Side-chain replacements in a nanobody against trafficking protein particle complex subunit 2-like protein

A histidine on one of the target's helices faces the binder, with its polar ring set among phenylalanine, methionine and tyrosine neighbours. The target is trafficking protein particle complex subunit 2-like protein from Ascaridoidea, possibly a single domain of it, and the binder is a 120-residue nanobody. All structures and binding effects here are model predictions, not experimental findings.

Target sequence: MAICIALIGRDSSPLFVSVYERELHREFDIHMFLYCSLDIVDEKVDGANRSQELYLGPLIADQKFKSFGYVTNTNVKMVLIAEVGNSTLKDQDVRLIFKRLHNAYYSALSNPFYVPGQVMKSRFLEEVAQEVFVR

Starting nanobody: EVQLVESGGGLVQAGGSLRLSCAASGFTSSLYSVYWYRQAPGKEREWVAAILRDGFTFYADSVKGRFTISRDNSKNTVYLQMNSLKPEDTAVYYCNVYDSDDDDDDEDYWGQGTQVTVSS

In silico complex, binder last:
């Protein structure tokens, strides 16, 4: 199941970083895995002329965690981390999750009081995260 | 009542160092994440560094290697050590606490800011 969702701005700002409540006992390990995953996102973005596809696919995996990546045309990075072993997130499921996260991100940007680079206080982002965690 | 007080700003020559403090009071029983932002005259506020409740840190690309964020839990204080300061670092620096794990309204707490001026 998914255990972490992160949206990181192009300036490396942590716009939204959410760890599933039942996994908080491993929160630091999950944040370390996120950090490593972001390095792979950077390699994929830097190392190629841009693909039309925003979805980066799998990033890294170990015995406990696996991560998936997505980047917007404005270089906002999205990472989904799942626990290995309890259920299989299929590629199409992950793509749909990222589409929902992308839509929620755009909705949060529409708030005229939002300052780019700040933590995103978005009810829609929180709702998407909670739905993904409980599946 | 939650209060955040920034301190430690001042005038410093380029290449110098300052340490900012963000003292927090009024939080009950939970660790919290602290974010530093800065705003230069005529510019939008920008994020600088963050320390999450578990101690994990993030830095803006423009300050990596020069700034270090840390926390002293015994004093409920977060520090931003700023080394190798440049005139471009001149701004009012704000600390911000976001606590999304409580059942409250996801309150967003800000200090009043501390001025950092770096002369060339």
């Amino acid at each position: 199941m998914a255990i972490c969702i992160a949206l990181i701005g192009r300036d490396s700002s942590p716009l939204f970083v959410s760890v599933y409540e039942r996994e908080l006992h491993r929160e630091f390990d999950i944040h370390m895995f996120l950090y490593c995953s972001l390095d792979i996102v950077d390699e994929k973005v830097d190392g190629a002329n841009r693909s039309q596809e925003l979805y980066l696919g799998p990033l890294i995996a170990d015995q406990k965690f696996k991560s998936f990546g997505y980047v917007t045309n404005t270089n906002v990075k999205m990472v989904l981390i799942a626990e290995v072993g309890n259920s299989t997130l299929k590629d199409q499921d992950v793509r749909l999750i990222f589409k929902r996260l992308h839509n929620a991100y755009y909705s949060a940007l529409s708030n005229p009081f939002y300052v780019p680079g700040q933590v995103m206080k978005s009810r829609f982002l929180e709702e998407v995260a909670q739905e993904v965690f409980v599946r | 009542e939650v209060q955040l007080v920034e301190s430690g700003g001042g005038l410093v020559q380029a290449g110098g160092s300052l340490r900012l403090s963000c003292a927090a009071s009024g939080f009950t029983s939970s660790l919290y994440s602290v974010y530093w932002y800065r705003q230069a005259p005529g510019k939008e506020r920008e994020w600088v560094a963050a320390i999450l409740r578990d101690g994990f840190t993030f830095y803006a690309d423009s300050v990596k290697g020069r700034f270090t964020i840390s926390r002293d839990n015994s004093k409920n204080t977060v520090y931003l050590q700023m080394n190798s300061l440049k005139p471009e670092d001149t701004a009012v620096y704000y600390c911000n606490v976001y606590d999304s794990d409580d059942d409250d309204d996801d309150e967003d707490y800000w200090g009043q800011g501390t001025q950092v001026t770096v002369s060339s």

Numbering runs sequentially along each chain and follows no antibody scheme. Every replacement is in the binder, and each variant is built on and compared with the incumbent, the best design so far.

Introducing tyrosine 35 to asparagine, alanine 50 to proline and serine 100 to asparagine sharply decreases predicted affinity. The binder's Tyr35, in CDR1, rests against target Val119, while Ala50 and Ser100 only graze target Pro14 and Glu126. The variant finds no reliable pose. Asparagine offers valine little nonpolar surface and proline may distort the backbone, but neither effect is isolated.

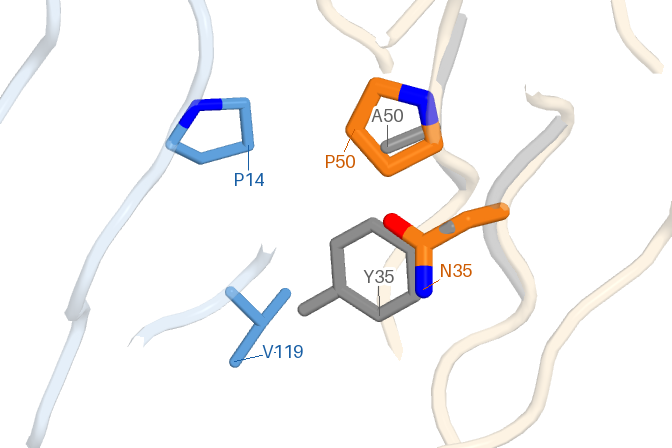
Tyrosine 35 to asparagine and alanine 50 to proline near target Pro14 and Val119, with old side chains gray, new ones orange and target residues blue. Only one of the repeated predictions is pictured each time, with dashes for its possible hydrogen bonds; the description keeps to bonds found in a majority of the models.

Logged aspartate 108 to methionine. Predicted affinity for the target: about the same. Asp108 in CDR3 only brushes target Lys121, whereas the longer, uncharged methionine lies against target Gln118. The new contact brings no clear benefit, and the starting design remains the incumbent.

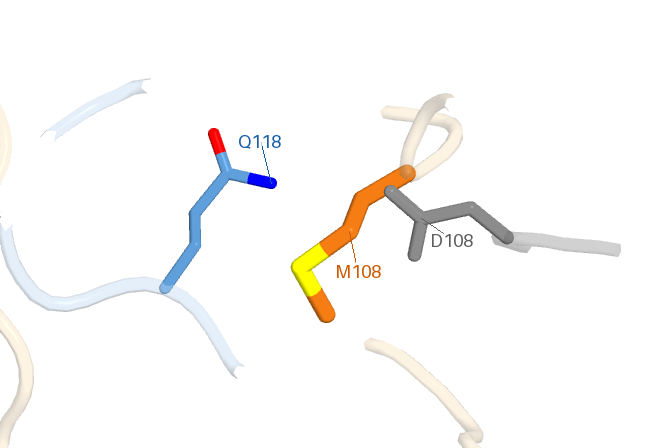
Aspartate 108 to methionine beside target Gln118.

Between the incumbent and a variant with tyrosine 35 to isoleucine, tyrosine 98 to aspartate and glutamate 107 to aspartate, the better predicted binder is the incumbent, by far. Both tyrosines contact target Val119, and Tyr98 also meets target Lys121, which Glu107 scarcely reaches. Removing both rings plausibly uncovers this loop, though no dependable pose is left to confirm it.

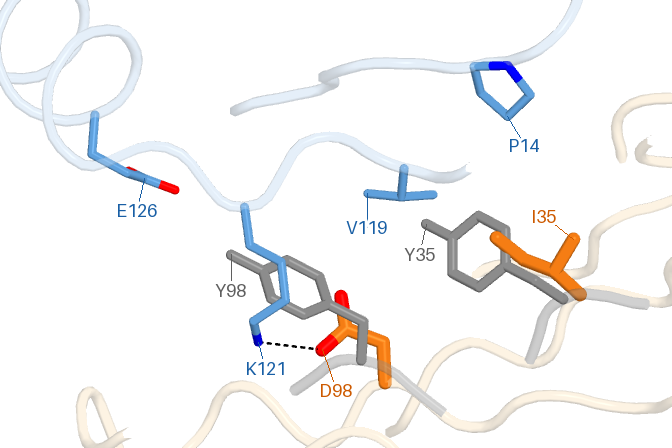
Tyrosine 98 to aspartate and tyrosine 35 to isoleucine, with target Pro14, Val119, Lys121 and Glu126.

Introducing alanine 50 to threonine, arginine 53 to tyrosine and tyrosine 98 to tryptophan greatly lowers predicted affinity. Arg53 in CDR2 lies along target Leu24 and forms a salt bridge with target Glu27, which tyrosine cannot do. The other replacements add bulk near target Pro14 and Val119. Any of them could explain why the model no longer places the binder with confidence.

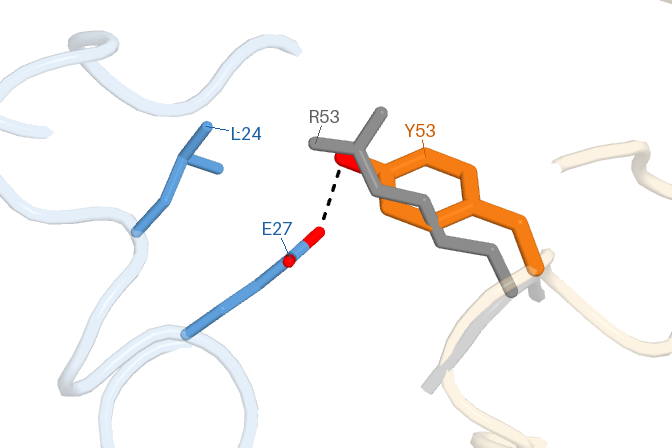
Arginine 53 to tyrosine beside target Leu24 and Glu27.

Logged leucine 52 to arginine and aspartate 54 to asparagine. Predicted affinity: much worse. Leu52 leans on target His31. Asp54 hydrogen-bonds to that histidine and to the backbone of target Phe28, despite lying near the like charge of target Glu27. Asparagine would remove that repulsion, yet with arginine alongside it the variant has no settled pose.

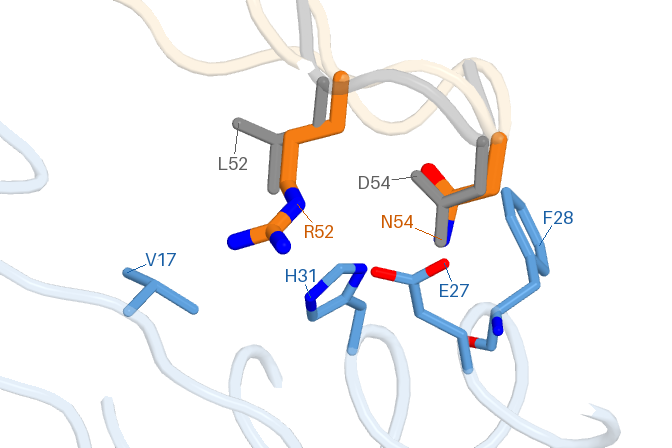
Aspartate 54 to asparagine and leucine 52 to arginine, with target Val17, Glu27, Phe28 and His31.

Of the incumbent and a variant with phenylalanine 56 to tryptophan and aspartate 108 to tryptophan, the incumbent is expected to bind far better. Phe56 in CDR2 nestles among the target's Phe28, His31, Met32 and Tyr35. A larger ring may not fit this helical surface, but the pose is uncertain and the second tryptophan could also be responsible.

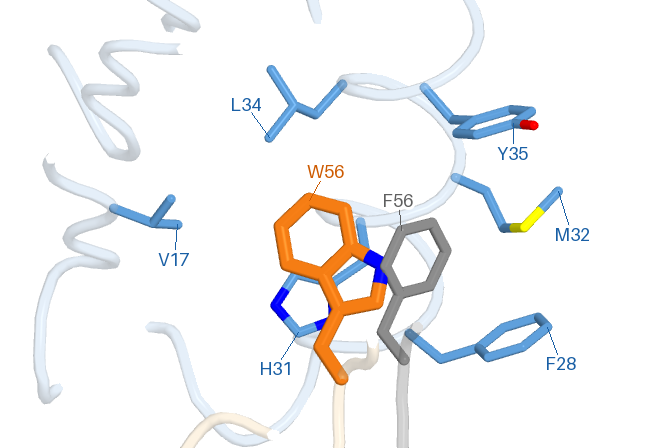
Phenylalanine 56 to tryptophan among target Phe28, His31, Met32 and Tyr35.

Introducing aspartate 54 to leucine, phenylalanine 58 to tyrosine and serine 100 to lysine causes a large drop in predicted affinity. Leucine cannot make the side-chain hydrogen bonds of Asp54, and tyrosine adds a hydroxyl to the ring that covers target Pro14. Lysine might have paired with target Glu126, but no credible complex emerges.

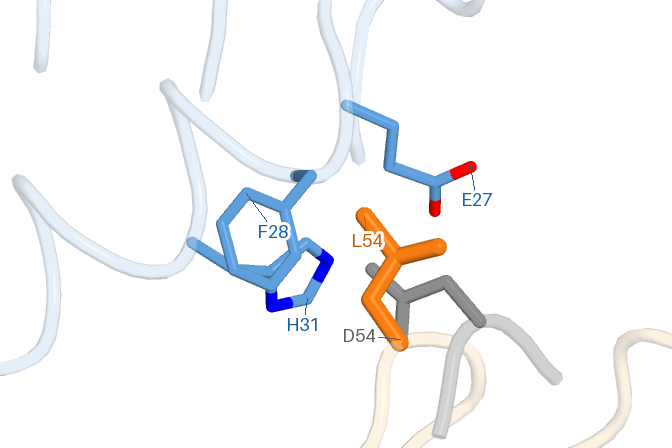
Aspartate 54 to leucine beside target Glu27, Phe28 and His31.

Logged leucine 52 to alanine and phenylalanine 58 to glycine. Predicted affinity: severely worsened. These replacements strip away the side chains that meet target His31 and Pro14. Lost nonpolar packing is a likely reason that the binder's placement becomes unreliable.

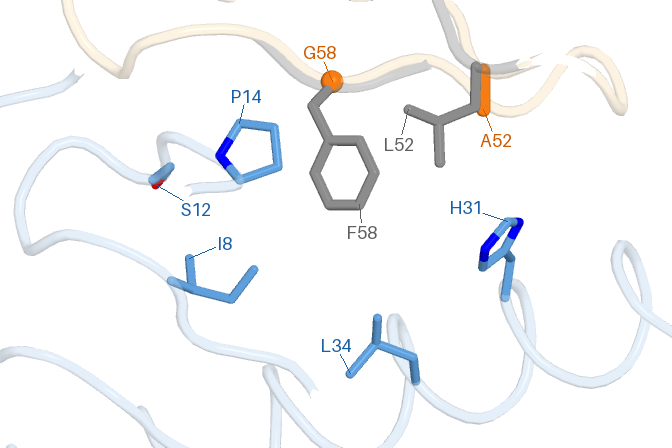
Phenylalanine 58 to glycine and leucine 52 to alanine, with target Ser12, Pro14, His31 and Leu34.

Comparing the incumbent with a variant carrying tyrosine 35 to leucine and phenylalanine 56 to histidine, the prediction strongly favors the incumbent. Leucine removes a ring from target Val119, and histidine puts a smaller, more polar ring by target Phe28 and Met32. Either could account for the unresolved pose.

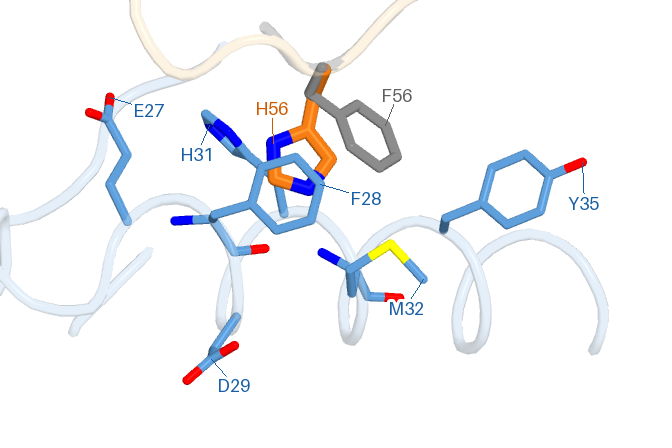
Phenylalanine 56 to histidine near target Phe28, His31, Met32 and Tyr35.

Introducing aspartate 54 to asparagine and tyrosine 98 to isoleucine markedly decreases predicted affinity. Asparagine turns one hydrogen-bond acceptor into a donor beside target His31, while isoleucine lacks the broad face that Tyr98 lays across target Val119 and Lys121. The model cannot position the variant reliably, and the two effects cannot be separated.

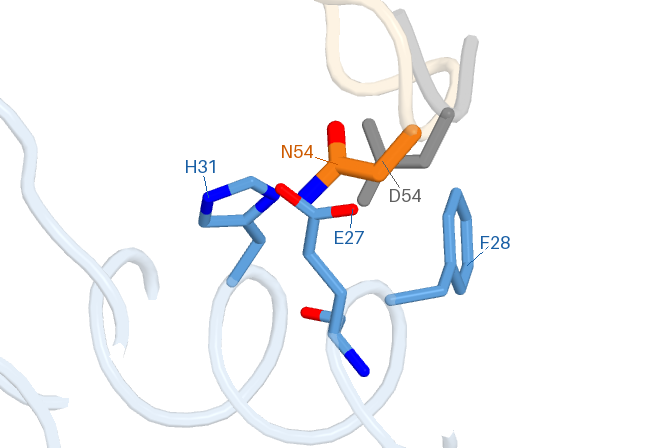
Aspartate 54 to asparagine beside target Glu27, Phe28 and His31.

Logged aspartate 54 to asparagine with aspartate 106 to leucine. Predicted affinity: far worse, with no trustworthy pose. Asp106 in CDR3 lies against target Lys121 and shares a backbone hydrogen bond with it, and leucine removes the negative charge there. Asn54 has now fared poorly with three different partners, which casts suspicion on it without isolating it.

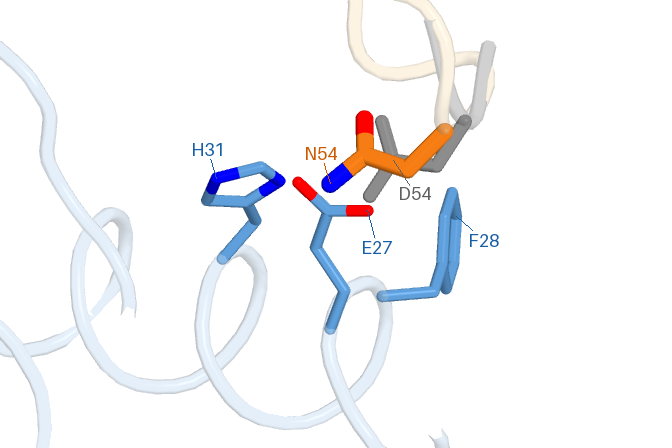
Aspartate 54 to asparagine, with target Glu27, Phe28 and His31.

Of the incumbent and the aspartate 54 to arginine variant, the incumbent is by far the better predicted binder. A positive charge near target Glu27 looks attractive, yet this replacement alone leaves the pose undefined. Taken with the asparagine and leucine variants, it suggests that a short carboxylate accepting hydrogen bonds from target Phe28 and His31 is worth the nearby repulsion.

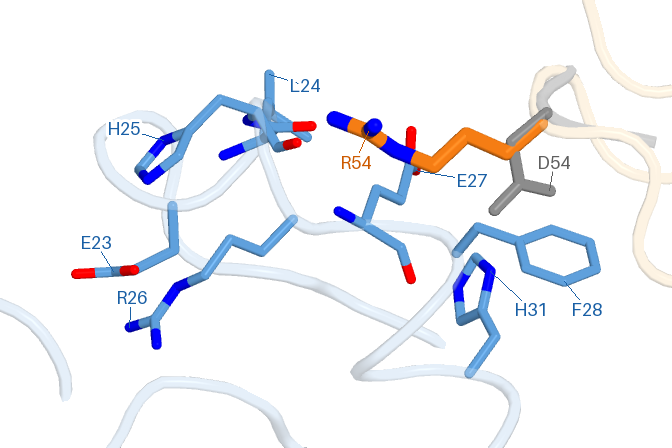
Aspartate 54 to arginine near target Leu24, Glu27, Phe28 and His31.

Introducing glycine 55 to arginine, phenylalanine 56 to tyrosine and aspartate 106 to tryptophan steeply reduces predicted affinity. Gly55 just reaches target Phe28, and a side chain here may strain the CDR2 turn. Tyrosine adds polarity against the helix, and tryptophan adds bulk by target Lys121. With no firm pose, the cause stays open.

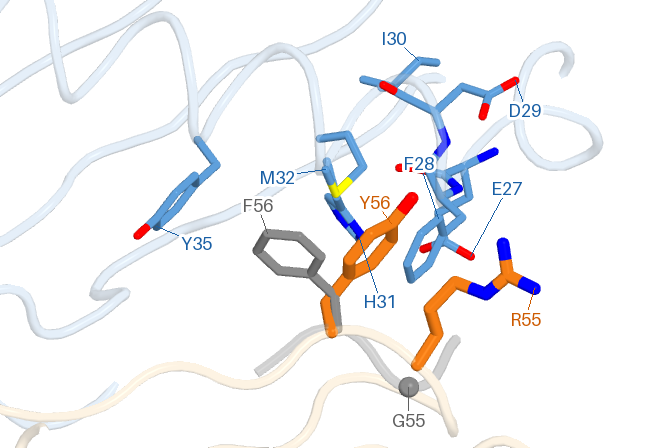
Phenylalanine 56 to tyrosine and glycine 55 to arginine, with target Phe28, His31, Met32 and Tyr35.

Logged tyrosine 35 to histidine, aspartate 106 to glutamate and aspartate 108 to methionine. Predicted affinity: improved. His35 keeps the contact with target Val119 and adds target Pro14, which the binder's Ala50 now also presses against. Unlike the asparagine, isoleucine and leucine tried here, histidine retains a flat ring. Glu106 gives up target Lys121 and only skims target Phe113, while Met108 again meets target Gln118. Framework Tyr37 loses its hydrogen bond to the backbone of target Val119. Met108 made little difference alone, but the gain cannot be assigned to any one replacement. All three pass into the new incumbent.

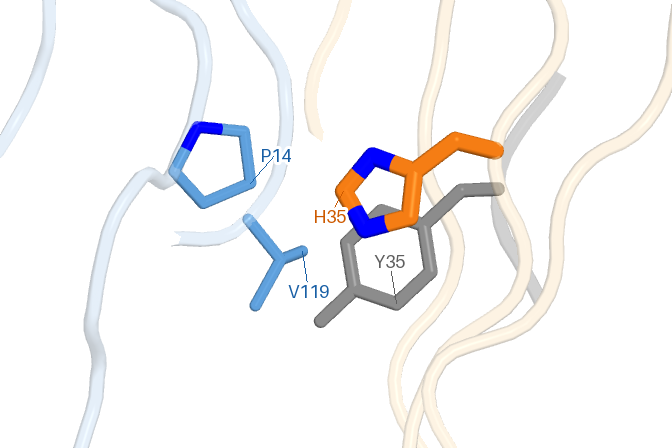
Tyrosine 35 to histidine beside target Pro14 and Val119.

Of the incumbent and the aspartate 104 to tyrosine variant, the better predicted binder is the variant. Asp104 in CDR3 has no lasting contact with the target, whereas tyrosine lies across target Lys121, Ser122 and Arg123. Lysine and arginine have long hydrocarbon stems that an aromatic ring can cover, which probably explains the gain. This variant becomes the incumbent.

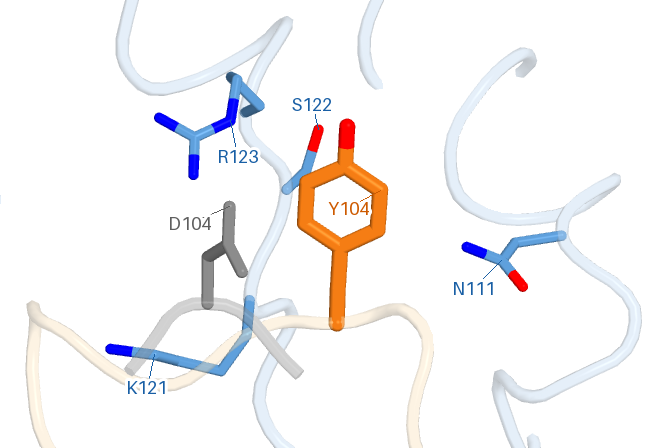
Aspartate 104 to tyrosine, with target Asn111, Lys121, Ser122 and Arg123.

Introducing phenylalanine 58 to valine greatly decreases predicted affinity, and no convincing pose remains. Phe58 lies against target Pro14, and proline packs well on an aromatic face. Valine is nonpolar too, but presumably too short to fill the space. The earlier glycine and tyrosine variants, although they carry other replacements, are consistent with a preference for phenylalanine.

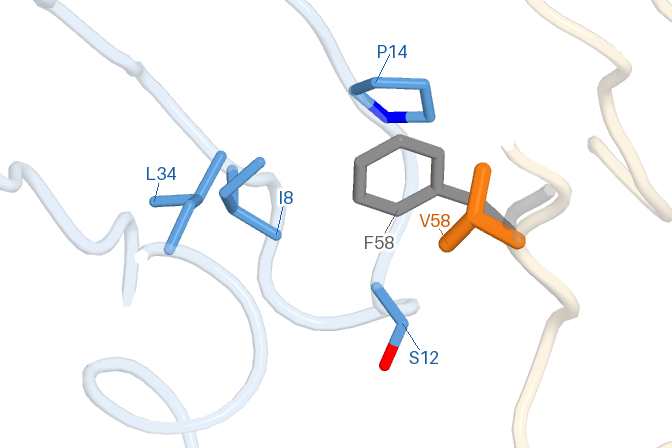
Phenylalanine 58 to valine, with target Ile8, Ser12, Pro14 and Leu34.

Logged tyrosine 32 to isoleucine and leucine 52 to tyrosine. Predicted affinity: greatly improved. Position 32 in CDR1 has no persistent target contact before or after. Where Leu52 meets only target His31, Tyr52 also reaches target Pro14 and Val17, spanning helix and strand. The binder's His35 and Ala50 let go of Pro14, and its Trp47 leaves target Asp11. Its Asp61 gains a hydrogen bond to target Ser12, and its Asp105 a backbone hydrogen bond to target Asn111. The wider packing of Tyr52 is the likelier explanation, but an indirect effect of Ile32 cannot be excluded. Both replacements are kept.

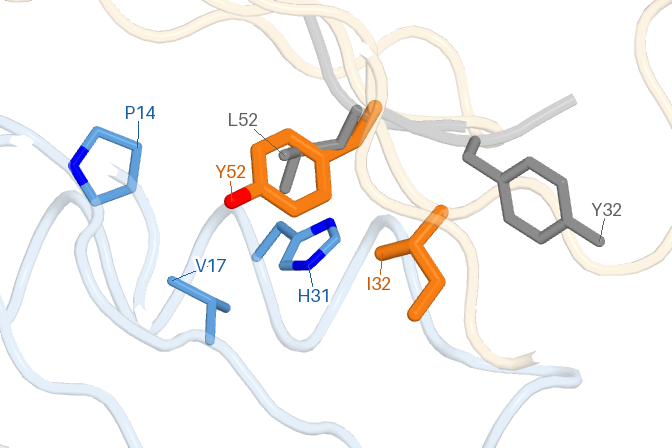
Leucine 52 to tyrosine and tyrosine 32 to isoleucine, with target Pro14, Val17 and His31.

This variant is the best design overall, with a confidently modelled interface and far better predicted binding than the start. It carries Ile32, His35, Tyr52, Tyr104, Glu106 and Met108.

Final nanobody: EVQLVESGGGLVQAGGSLRLSCAASGFTSSLISVHWYRQAPGKEREWVAAIYRDGFTFYADSVKGRFTISRDNSKNTVYLQMNSLKPEDTAVYYCNVYDSDDDYDEEMYWGQGTQVTVSS

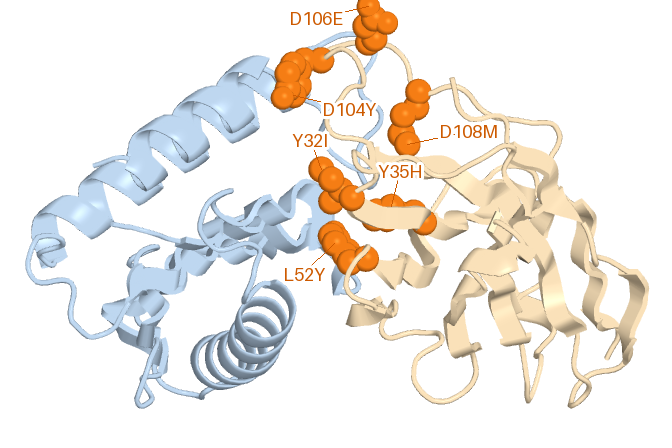
The final complex, with the target pale blue, the binder pale orange and the side chains that differ from the start as orange spheres.

Against the target's helix, the predictions favor a short carboxylate at binder position 54 that hydrogen-bonds to His31 and the Phe28 backbone. Beside it, the best design keeps Arg53 paired with target Glu27 and Phe56 against target Phe28 and Met32, though neither is tested alone. Around target Pro14, the predictions favor aromatic rings: Phe58, Tyr52 reaching across to the helix, and framework Trp47, which is never varied.

Along the target stretch from Gln118 to Arg123, they also favor rings, with binder His35 and Tyr98 on Val119 and Tyr104 over Lys121 and Arg123. Framework Tyr37 has its hydrogen bond to the Val119 backbone again in the final model. Position 108 tolerates either aspartate or methionine. The clearest things to avoid are arginine at 54 and valine at 58, each predicted to be very costly on its own. Other replacements at 54, any tested at 56 or 98, and non-aromatic residues at 35 also appear only in variants with much weaker predicted binding, but always alongside other changes.